Researcher: The surface this nanobody covers is mostly strand, with neighbouring loops, on the bacterial phenol hydroxylase P2 protein.

The target is MSNVFIAFQANEESRSVVEAILADNPNAVATESPGMVKIDAPGHLTINRRSIEDRIGMKFDLQQIHINLITLSGYIDEDDEQFTLSWKH

The starting binder is QVQLVESGGGPVEAGGSLRLSCAASGRRLRTYTIAWFRQAPGKEREFLSVLRLVNDKTSIADSVKGRFTMSRDPAKITVYLQMNGLKPEDTAVYYCAATNFVSEDVDEILGGPFDWGQGTQVTVSS

Here is the predicted structure of the unmutated complex.
Amino acid sequence: MSNVFIAFQANEESRSVVEAILADNPNAVATESPGMVKIDAPGHLTINRRSIEDRIGMKFDLQQIHINLITLSGYIDEDDEQFTLSWKH
Amino acid sequence: QVQLVESGGGPVEAGGSLRLSCAASGRRLRTYTIAWFRQAPGKEREFLSVLRLVNDKTSIADSVKGRFTMSRDPAKITVYLQMNGLKPEDTAVYYCAATNFVSEDVDEILGGPFDWGQGTQVTVSS
């Protein structure tokens, strides 16, 4: 119903994160603008550490997504394996 | 889940300044939204400002814009409300509040549940 979103600084580090998100969230839509990529999803969006690791071929600390994080919208639930955005209620 | 402790309230003369502090503690706070509210006797609680810890972006209520500013200590999760040009009508209990909800739209933030501090009294004499 309502979208959640997350926006990253567009660079080589964030590109693999964005690709993993789009692969794991088939209803998500990426919008690019200069220096930024914004990913919107209806109601829910999940970022999986394992999916990022599979794409880059090395270990990834999920907390590293905060380095390039510009902004987001939604309720945040995260642990070492997943970062999840969901809409209120 | 999140503990908040306000401090810095007290009596102040009209035209004066105070800086309120909110010490926040809890797990995984780095993406929380911290807000200041106040409640004067006999009135409903009034939104003053928010700070989004994810990107340090703030929004401030029109009624206090130009007089109040919100900031934080980058080394700690301590959030400040700097209040200048205080007036008797600023007399209220000031509350710090926190939510793990983030939005660029203040109205969406205000609609969600908050964890609240105990409040600190500000009394502005004329």
């Amino acid at each position: 119903m309502s979208n959640v979103f997350i926006a990253f600084q567009a660079n080589e580090e964030s590109r693999s994160v964005v690709e993993a998100i789009l692969a794991d969230n088939p209803n998500a839509v990426a919008t690019e603008s200069p220096g930024m990529v914004k990913i919107d999803a209806p109601g829910h969006l999940t970022i999986n550490r394992r999916s990022i690791e599979d794409r880059i071929g090395m270990k990834f600390d999920l907390q590293q997504i905060h380095i390039n994080l510009i902004t987001l919208s939604g309720y945040i639930d995260e642990d070492d394996e997943q970062f999840t955005l969901s809409w209120k209620h | 889940q999140v503990q908040l402790v306000e401090s810095g309230g007290g009596p102040v003369e009209a035209g004066g300044s105070l800086r309120l502090s909110c010490a926040a503690s809890g797990r995984r706070l780095r993406t929380y939204t911290i807000a200041w509210f106040r409640q004067a006797p006999g009135k409903e609680r009034e939104f003053l400002s928010v700070l989004r810890l994810v990107n340090d972006k703030t929004s401030i209520a029109d009624s206090v814009k130009g007089r109040f500013t919100m900031s934080r200590d980058p080394a700690k999760i301590t959030v400040y409300l700097q209040m200048n040009g205080l007036k008797p009508e600023d007399t209220a209990v000031y509350y710090c509040a926190a939510t793990n909800f983030v939005s660029e739209d203040v109205d969406e933030i205000l609609g969600g549940p908050f964890d609240w501090g105990q409040g600190t009294q500000v009394t502005v004499s004329s």

Numbering runs sequentially along each chain, without an antibody scheme. How does the binder sit?

Modeller: Its CDR3 pairs backbone to backbone with target Gly74 and Ile76. CDR2 lies by Leu69 to Thr71, and CDR1 reaches Glu78 to Asp80. All structures and outcomes here are computed, with no measurement behind them. Each trial is compared with the best design so far, the reference.

Researcher: Classify R28I with F101H: is it predicted to enhance affinity, reduce it or be neutral?

Modeller: Neutral, so the reference stays. In CDR1, Arg28 touches target Glu78 and Asp79 and forms a salt bridge with Asp80; isoleucine holds none of this. In CDR3, Phe101 packs against target Gly74, Tyr75, Trp87 and Lys88, while histidine keeps only the first two. The pose shifts, and new backbone contacts from binder Arg30 may compensate.

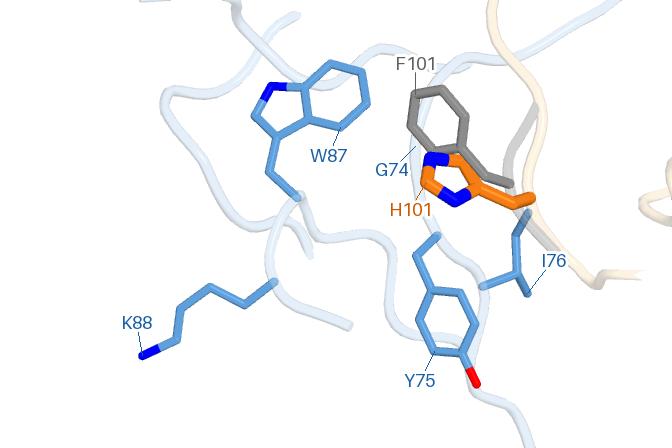
F101H beside target Gly74, Tyr75, Trp87 and Lys88, with the old side chain gray, the new one orange and the target blue. In every panel, a dashed line is a polar contact in that particular model; some don't hold up in repeat predictions, and the text doesn't count them.

Researcher: Imagine only R28T and S103P differ from the reference. How does predicted affinity compare?

Modeller: It is comparable, and neither is kept. Thr28 gives up the acidic patch for target Gln63 and His66. In CDR3, Ser103 only grazes target Leu72 and Ser73, so proline has little to lose. The Arg28 salt bridge looks dispensable.

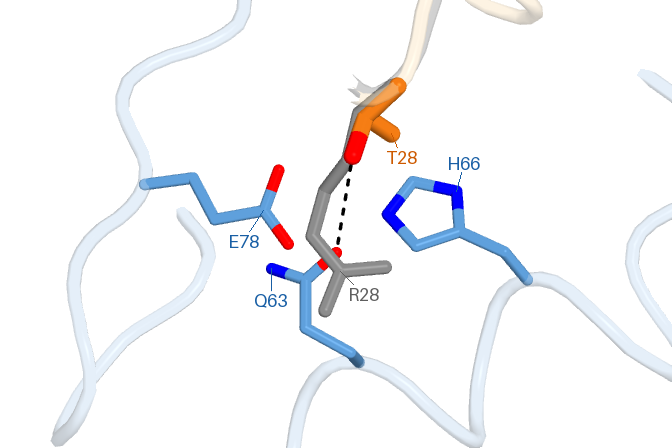
R28T with target Gln63, His66 and Glu78, the old binder laid onto the new pose.

Researcher: Would you expect V102L with E108M to destabilise the complex?

Modeller: Yes, severely, in the prediction. Both sit in CDR3: Val102 packs against target Leu72 and bonds to the Gly74 backbone, while Glu108 rests on Trp87. The variant has no reliable pose. Leucine may suit strand pairing less than valine, but either replacement could be responsible.

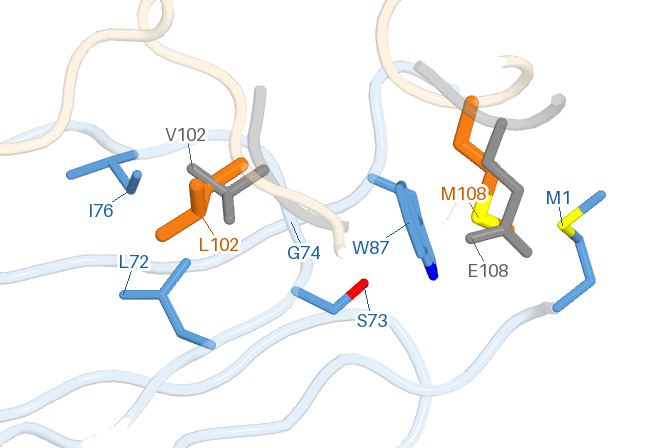
V102L and E108M near target Leu72, Gly74 and Trp87.

Researcher: What do R28N and N100Y do to the modelled strength of the complex?

Modeller: They weaken it, leaving no trustworthy pose. Asn100, in CDR3, normally hydrogen-bonds to the backbone of target Ile76. Since position 28 tolerates other replacements, I suspect the bulky tyrosine, though it isn't tested alone.

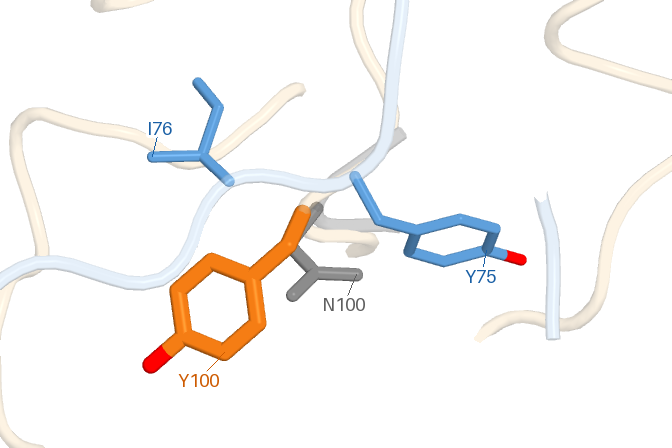
N100Y beside target Tyr75 and Ile76.

Researcher: S103N: good idea or bad idea for predicted binding?

Modeller: Good idea; predicted affinity rises, and this becomes the reference. Where serine hardly reaches the strand, the longer asparagine hydrogen-bonds to target Ser73, a plausible source of the gain. Binder Glu108 also trades its Trp87 contact for a salt bridge with target Lys88.

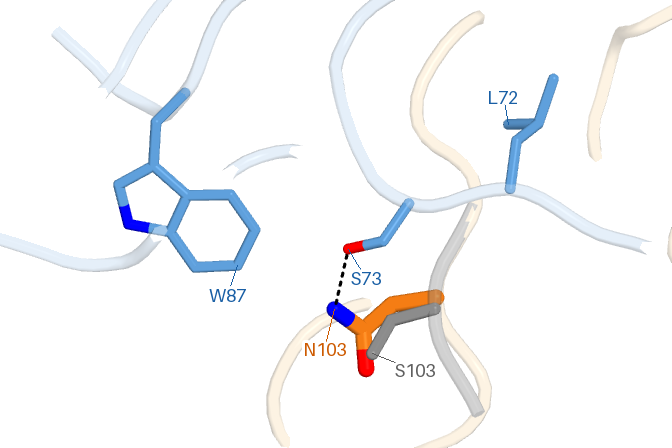
S103N beside target Leu72, Ser73 and Trp87.

Researcher: Claim: R30K with F101L is predicted to bind better than the reference. Agree or disagree?

Modeller: Disagree; it is predicted to bind worse. Lysine keeps the hydrogen bond from Arg30, in CDR1, to target Gln63. Leu101 loses target Lys88, and so does binder Glu108. Leucine may cover this patch less well than a flat ring, but the two effects aren't separated.

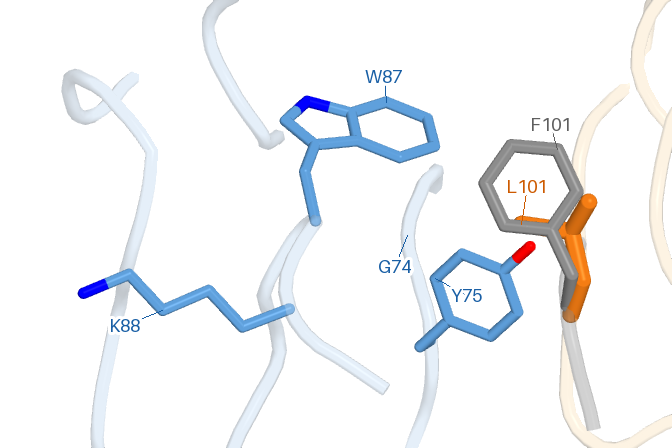
F101L with target Gly74, Tyr75, Trp87 and Lys88.

Researcher: How would you classify T31V with F101Y?

Modeller: As affinity-enhancing in the prediction, so both carry forward. Locally, contacts shrink: Val31, in CDR1, loses threonine's contact with target Ile76, and Tyr101 keeps only Gly74 and Tyr75. However, binder Arg30 and Tyr32 now hydrogen-bond to target His66, on a helix. That rearrangement may explain the gain, which neither replacement can claim alone.

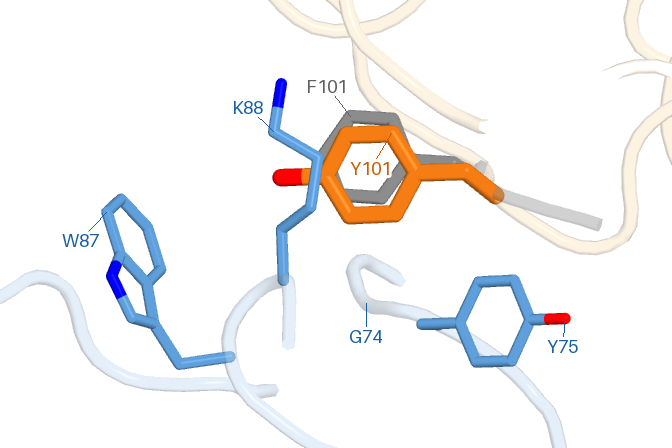
F101Y with target Gly74, Tyr75, Trp87 and Lys88.

Researcher: Suppose the reference takes Y32R and V54L. Where does affinity land?

Modeller: Far lower, by prediction, with no dependable pose. Tyr32, in CDR1, packs against target Ile76 and Glu78 and hydrogen-bonds to His66 and Glu78. Val54, in CDR2, rests on target Leu69 and Thr71. Losing the ring or crowding that second contact could each be costly.

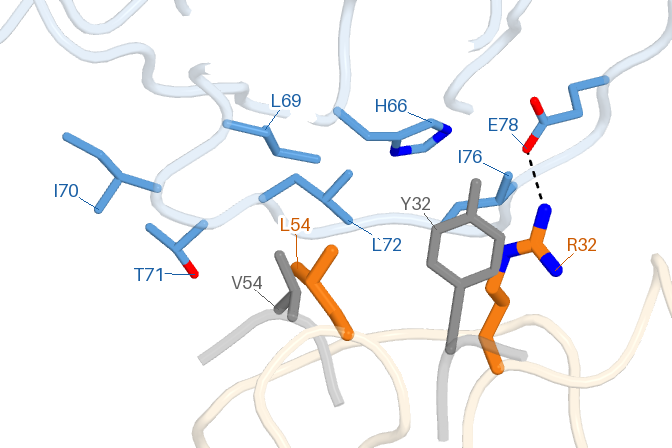
Y32R and V54L among target His66, Leu69, Thr71, Ile76 and Glu78.

Researcher: Would R30Q be expected to destabilise the complex?

Modeller: Yes, it is likely destabilised. Arg30 hydrogen-bonds to target Gln63 and His66, whereas the shorter, uncharged glutamine just brushes Gln63. The pose shifts, and binder Tyr32 loses its hydrogen bonds and its Ile76 contact. I infer that arginine helps hold CDR1 in place.

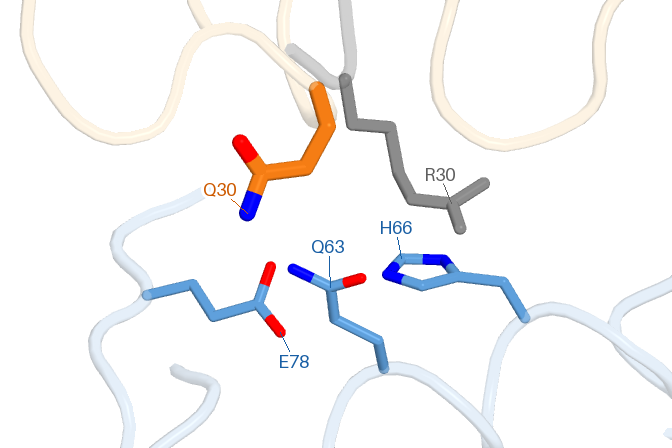
R30Q near target Gln63, His66 and Glu78.

Researcher: What does Y32I do to the strength of the modelled complex?

Modeller: It weakens it greatly. Isoleucine makes no lasting target contact, and binder Arg30 loses its bond to His66. This single replacement suggests that hydrophobicity is not enough: tyrosine offers both a ring for target Ile76 and a hydroxyl for polar neighbours.

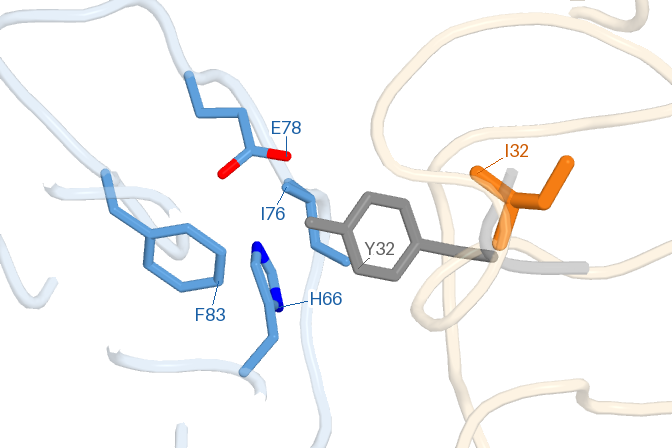
Y32I among target His66, Ile76, Glu78 and Phe83.

Researcher: Is P113L a good or bad idea for binding?

Modeller: Neither, really. Predicted binding holds steady, and proline stays. Pro113, in CDR3, touches target Tyr75 and His89, and leucine lets both go, so those contacts seem to contribute little.

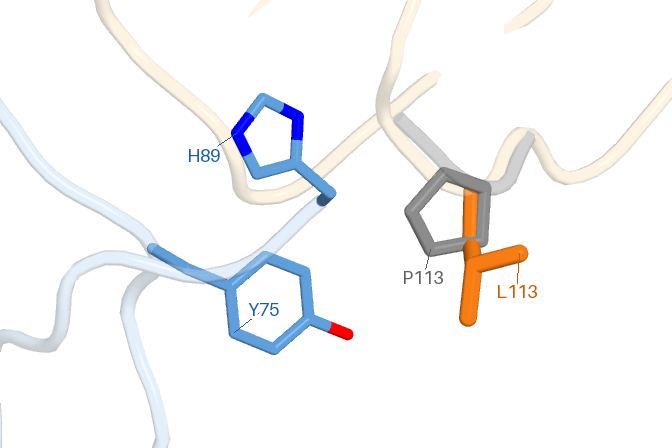
P113L near target Tyr75 and His89.

Researcher: Claim: R30A with V102Y improves predicted binding. Do you agree?

Modeller: No, it comes out far worse. Tyr102 retains valine's contacts with target Leu72 and Gly74, but Ala30 reaches nothing. The pose moves, and binder Tyr32 loses the same contacts as with R30Q. That implicates the missing arginine without clearing the tyrosine.

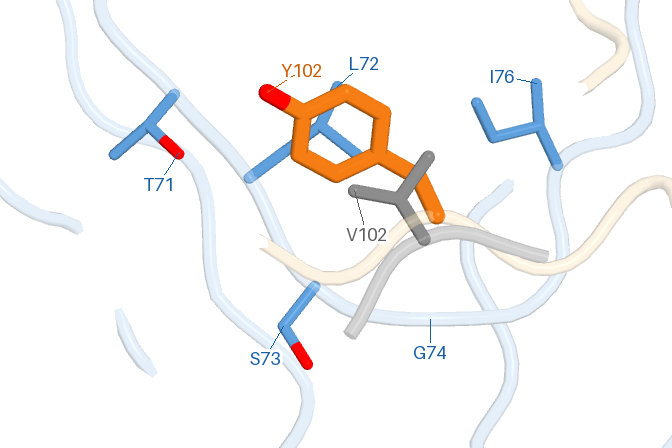
V102Y beside target Leu72, Gly74 and Ile76.

Researcher: Enhancing, reducing or neutral: where does N100G with P113F fall?

Modeller: Strongly affinity-reducing in the prediction, and no pose is convincing. Asn100 lies against target Tyr75 and Ile76 and bonds to the latter's backbone. Glycine removes the side chain and may loosen that pairing, although a bulky Phe113 could also interfere near Tyr75.

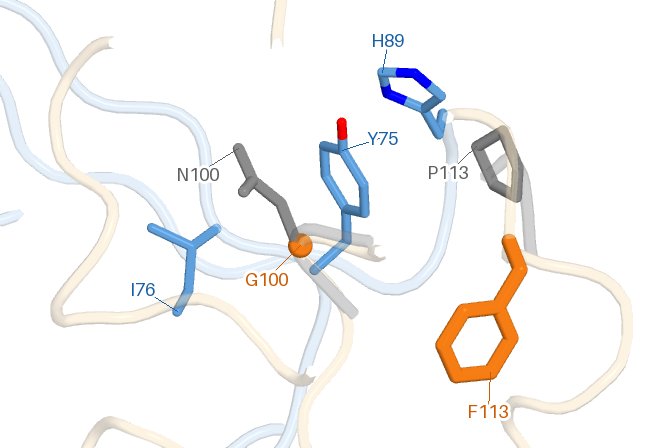
N100G and P113F with target Tyr75, Ile76 and His89.

Researcher: Picture a version differing only by R28S and R30H. How does it compare?

Modeller: Its predicted affinity is lower. Arg28 has no stable contact in this reference, and serine adds a hydrogen bond to target Glu78. His30 keeps target His66 but misses Gln63. Binder Tyr32 again loses its hydrogen bonds, which may outweigh the addition.

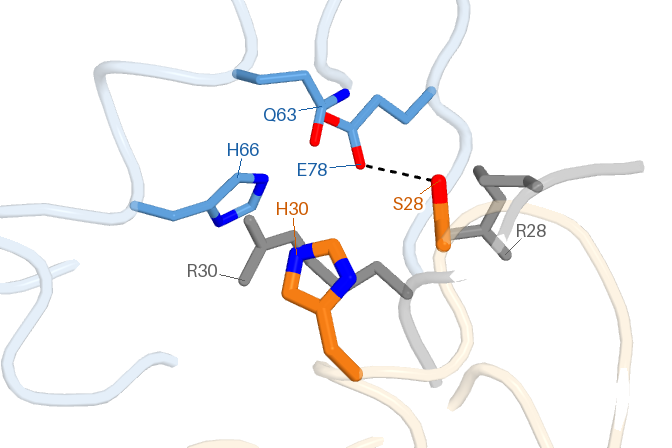
R28S and R30H near target Gln63, His66 and Glu78.

Researcher: Do you expect R30T with Y32R to destabilise the complex?

Modeller: Yes, the predicted loss is large. Thr30 loses target Gln63 and His66, and the pose shifts. Arg32 still touches target Ile76 and forms a salt bridge with Glu78, but drops His66. A matching charge apparently cannot make up for the original pair.

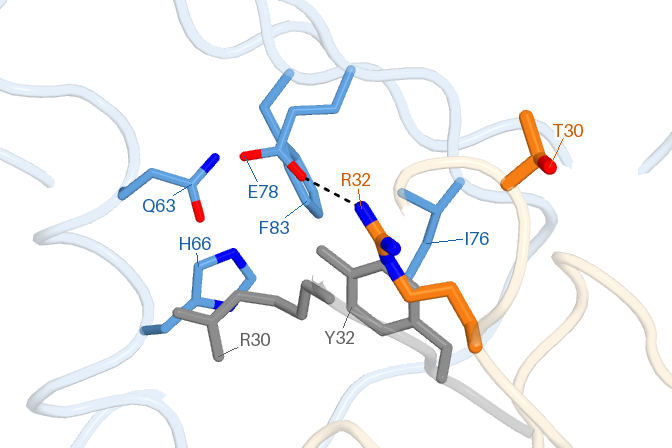
R30T and Y32R with target Gln63, His66, Ile76 and Glu78.

Researcher: What effect do Y101F and E108D have on the complex's strength?

Modeller: They weaken it, as modelled. Phe101 regains target Trp87, while the shorter Asp108 loses glutamate's faint contact there. Binder Arg30 and Tyr32 both release target His66, which may matter more, though the local changes don't explain why it happens.

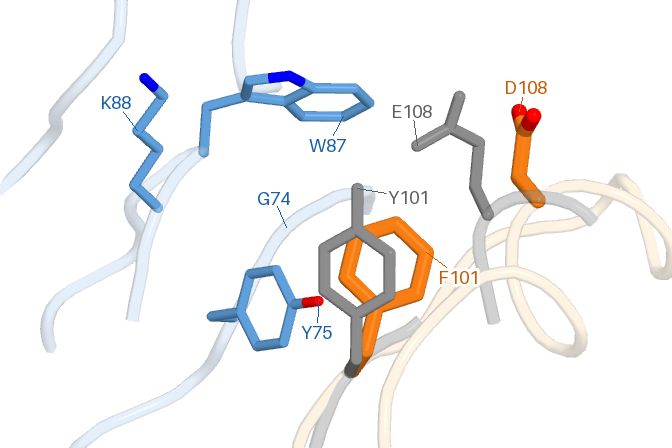
Y101F and E108D beside target Gly74, Tyr75, Trp87 and Lys88.

Researcher: N55Y with Y101F: good or bad for binding?

Modeller: Good; predicted affinity rises, making this the reference. In CDR2, Tyr55 keeps asparagine's hydrogen bond to target Thr71 and adds packing against Leu69, Ile70 and Thr71. Phe101 extends to Trp87 and Lys88, and binder Arg30 leaves the helix for a salt bridge with Glu78. Since Y101F also appears in the preceding, weaker variant, Tyr55 covering hydrophobic surface is a plausible contributor, though it is not isolated.

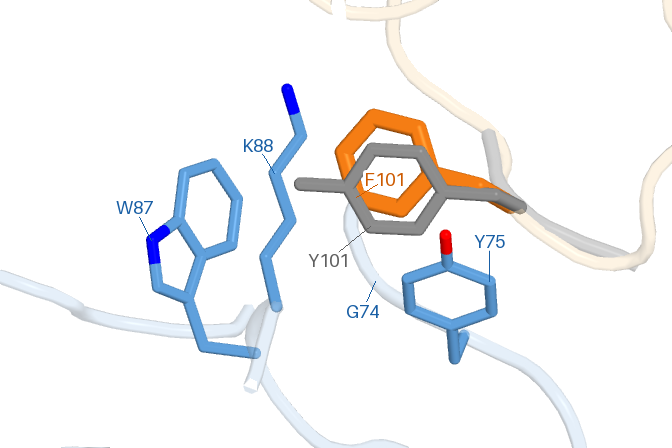
Y101F with target Gly74, Tyr75, Trp87 and Lys88.

Researcher: Claim: F101L with V102I beats the reference in predicted binding. Agree?

Modeller: Disagree; the prediction is far worse. Ile102 keeps valine's contacts with target Leu72, Gly74 and Ile76, while Leu101 again misses Lys88. Binder Arg30 and Tyr32 lose some of their hold on target Glu78. The small local changes don't account for so large a drop.

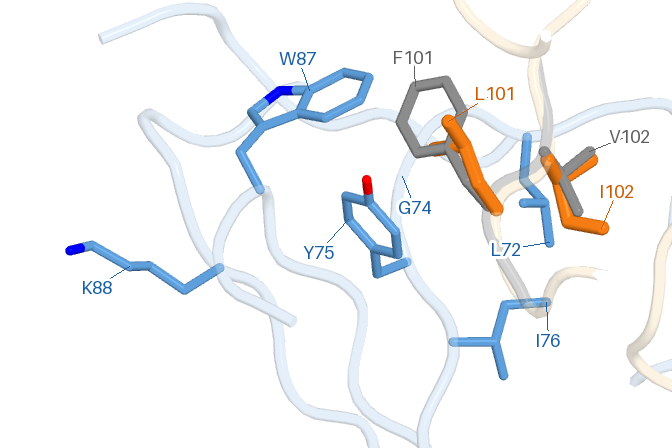
F101L and V102I among target Leu72, Gly74, Tyr75, Ile76, Trp87 and Lys88.

Researcher: Which design is best overall?

Modeller: The one carrying T31V, N55Y and S103N, with position 101 back at phenylalanine. It is predicted to bind far better than the start, with a confidently modelled interface.

Its sequence is QVQLVESGGGPVEAGGSLRLSCAASGRRLRVYTIAWFRQAPGKEREFLSVLRLVYDKTSIADSVKGRFTMSRDPAKITVYLQMNGLKPEDTAVYYCAATNFVNEDVDEILGGPFDWGQGTQVTVSS

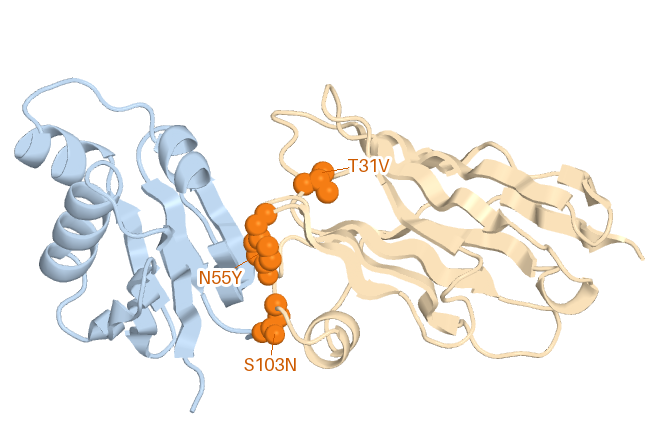
The whole final complex, target pale blue and binder pale orange, with side chains that differ from the start as orange spheres.

Researcher: What does this target want from a binder?

Modeller: The predictions favor CDR3 paired with the target strand, through Asn100 at Ile76 and a compact Val102 at Gly74. Between them, they favor an aromatic ring at 101 over Tyr75. Asn103 supplies a hydrogen bond to target Ser73, and Glu108 a salt bridge to Lys88. In CDR2, Val54 and Tyr55 cover the surface around target Leu69 to Leu72.

In CDR1, the predictions favor the long, positive Arg30, which ends up between target Glu78 and Asp80, and Tyr32 against Ile76 and Glu78. Positions 28 and 113 look more forgiving. Avoid replacing Arg30 or Tyr32, each costly on its own. Be wary too of leucine at 101, larger residues at 102 and changes at 100, although that evidence comes only from paired replacements.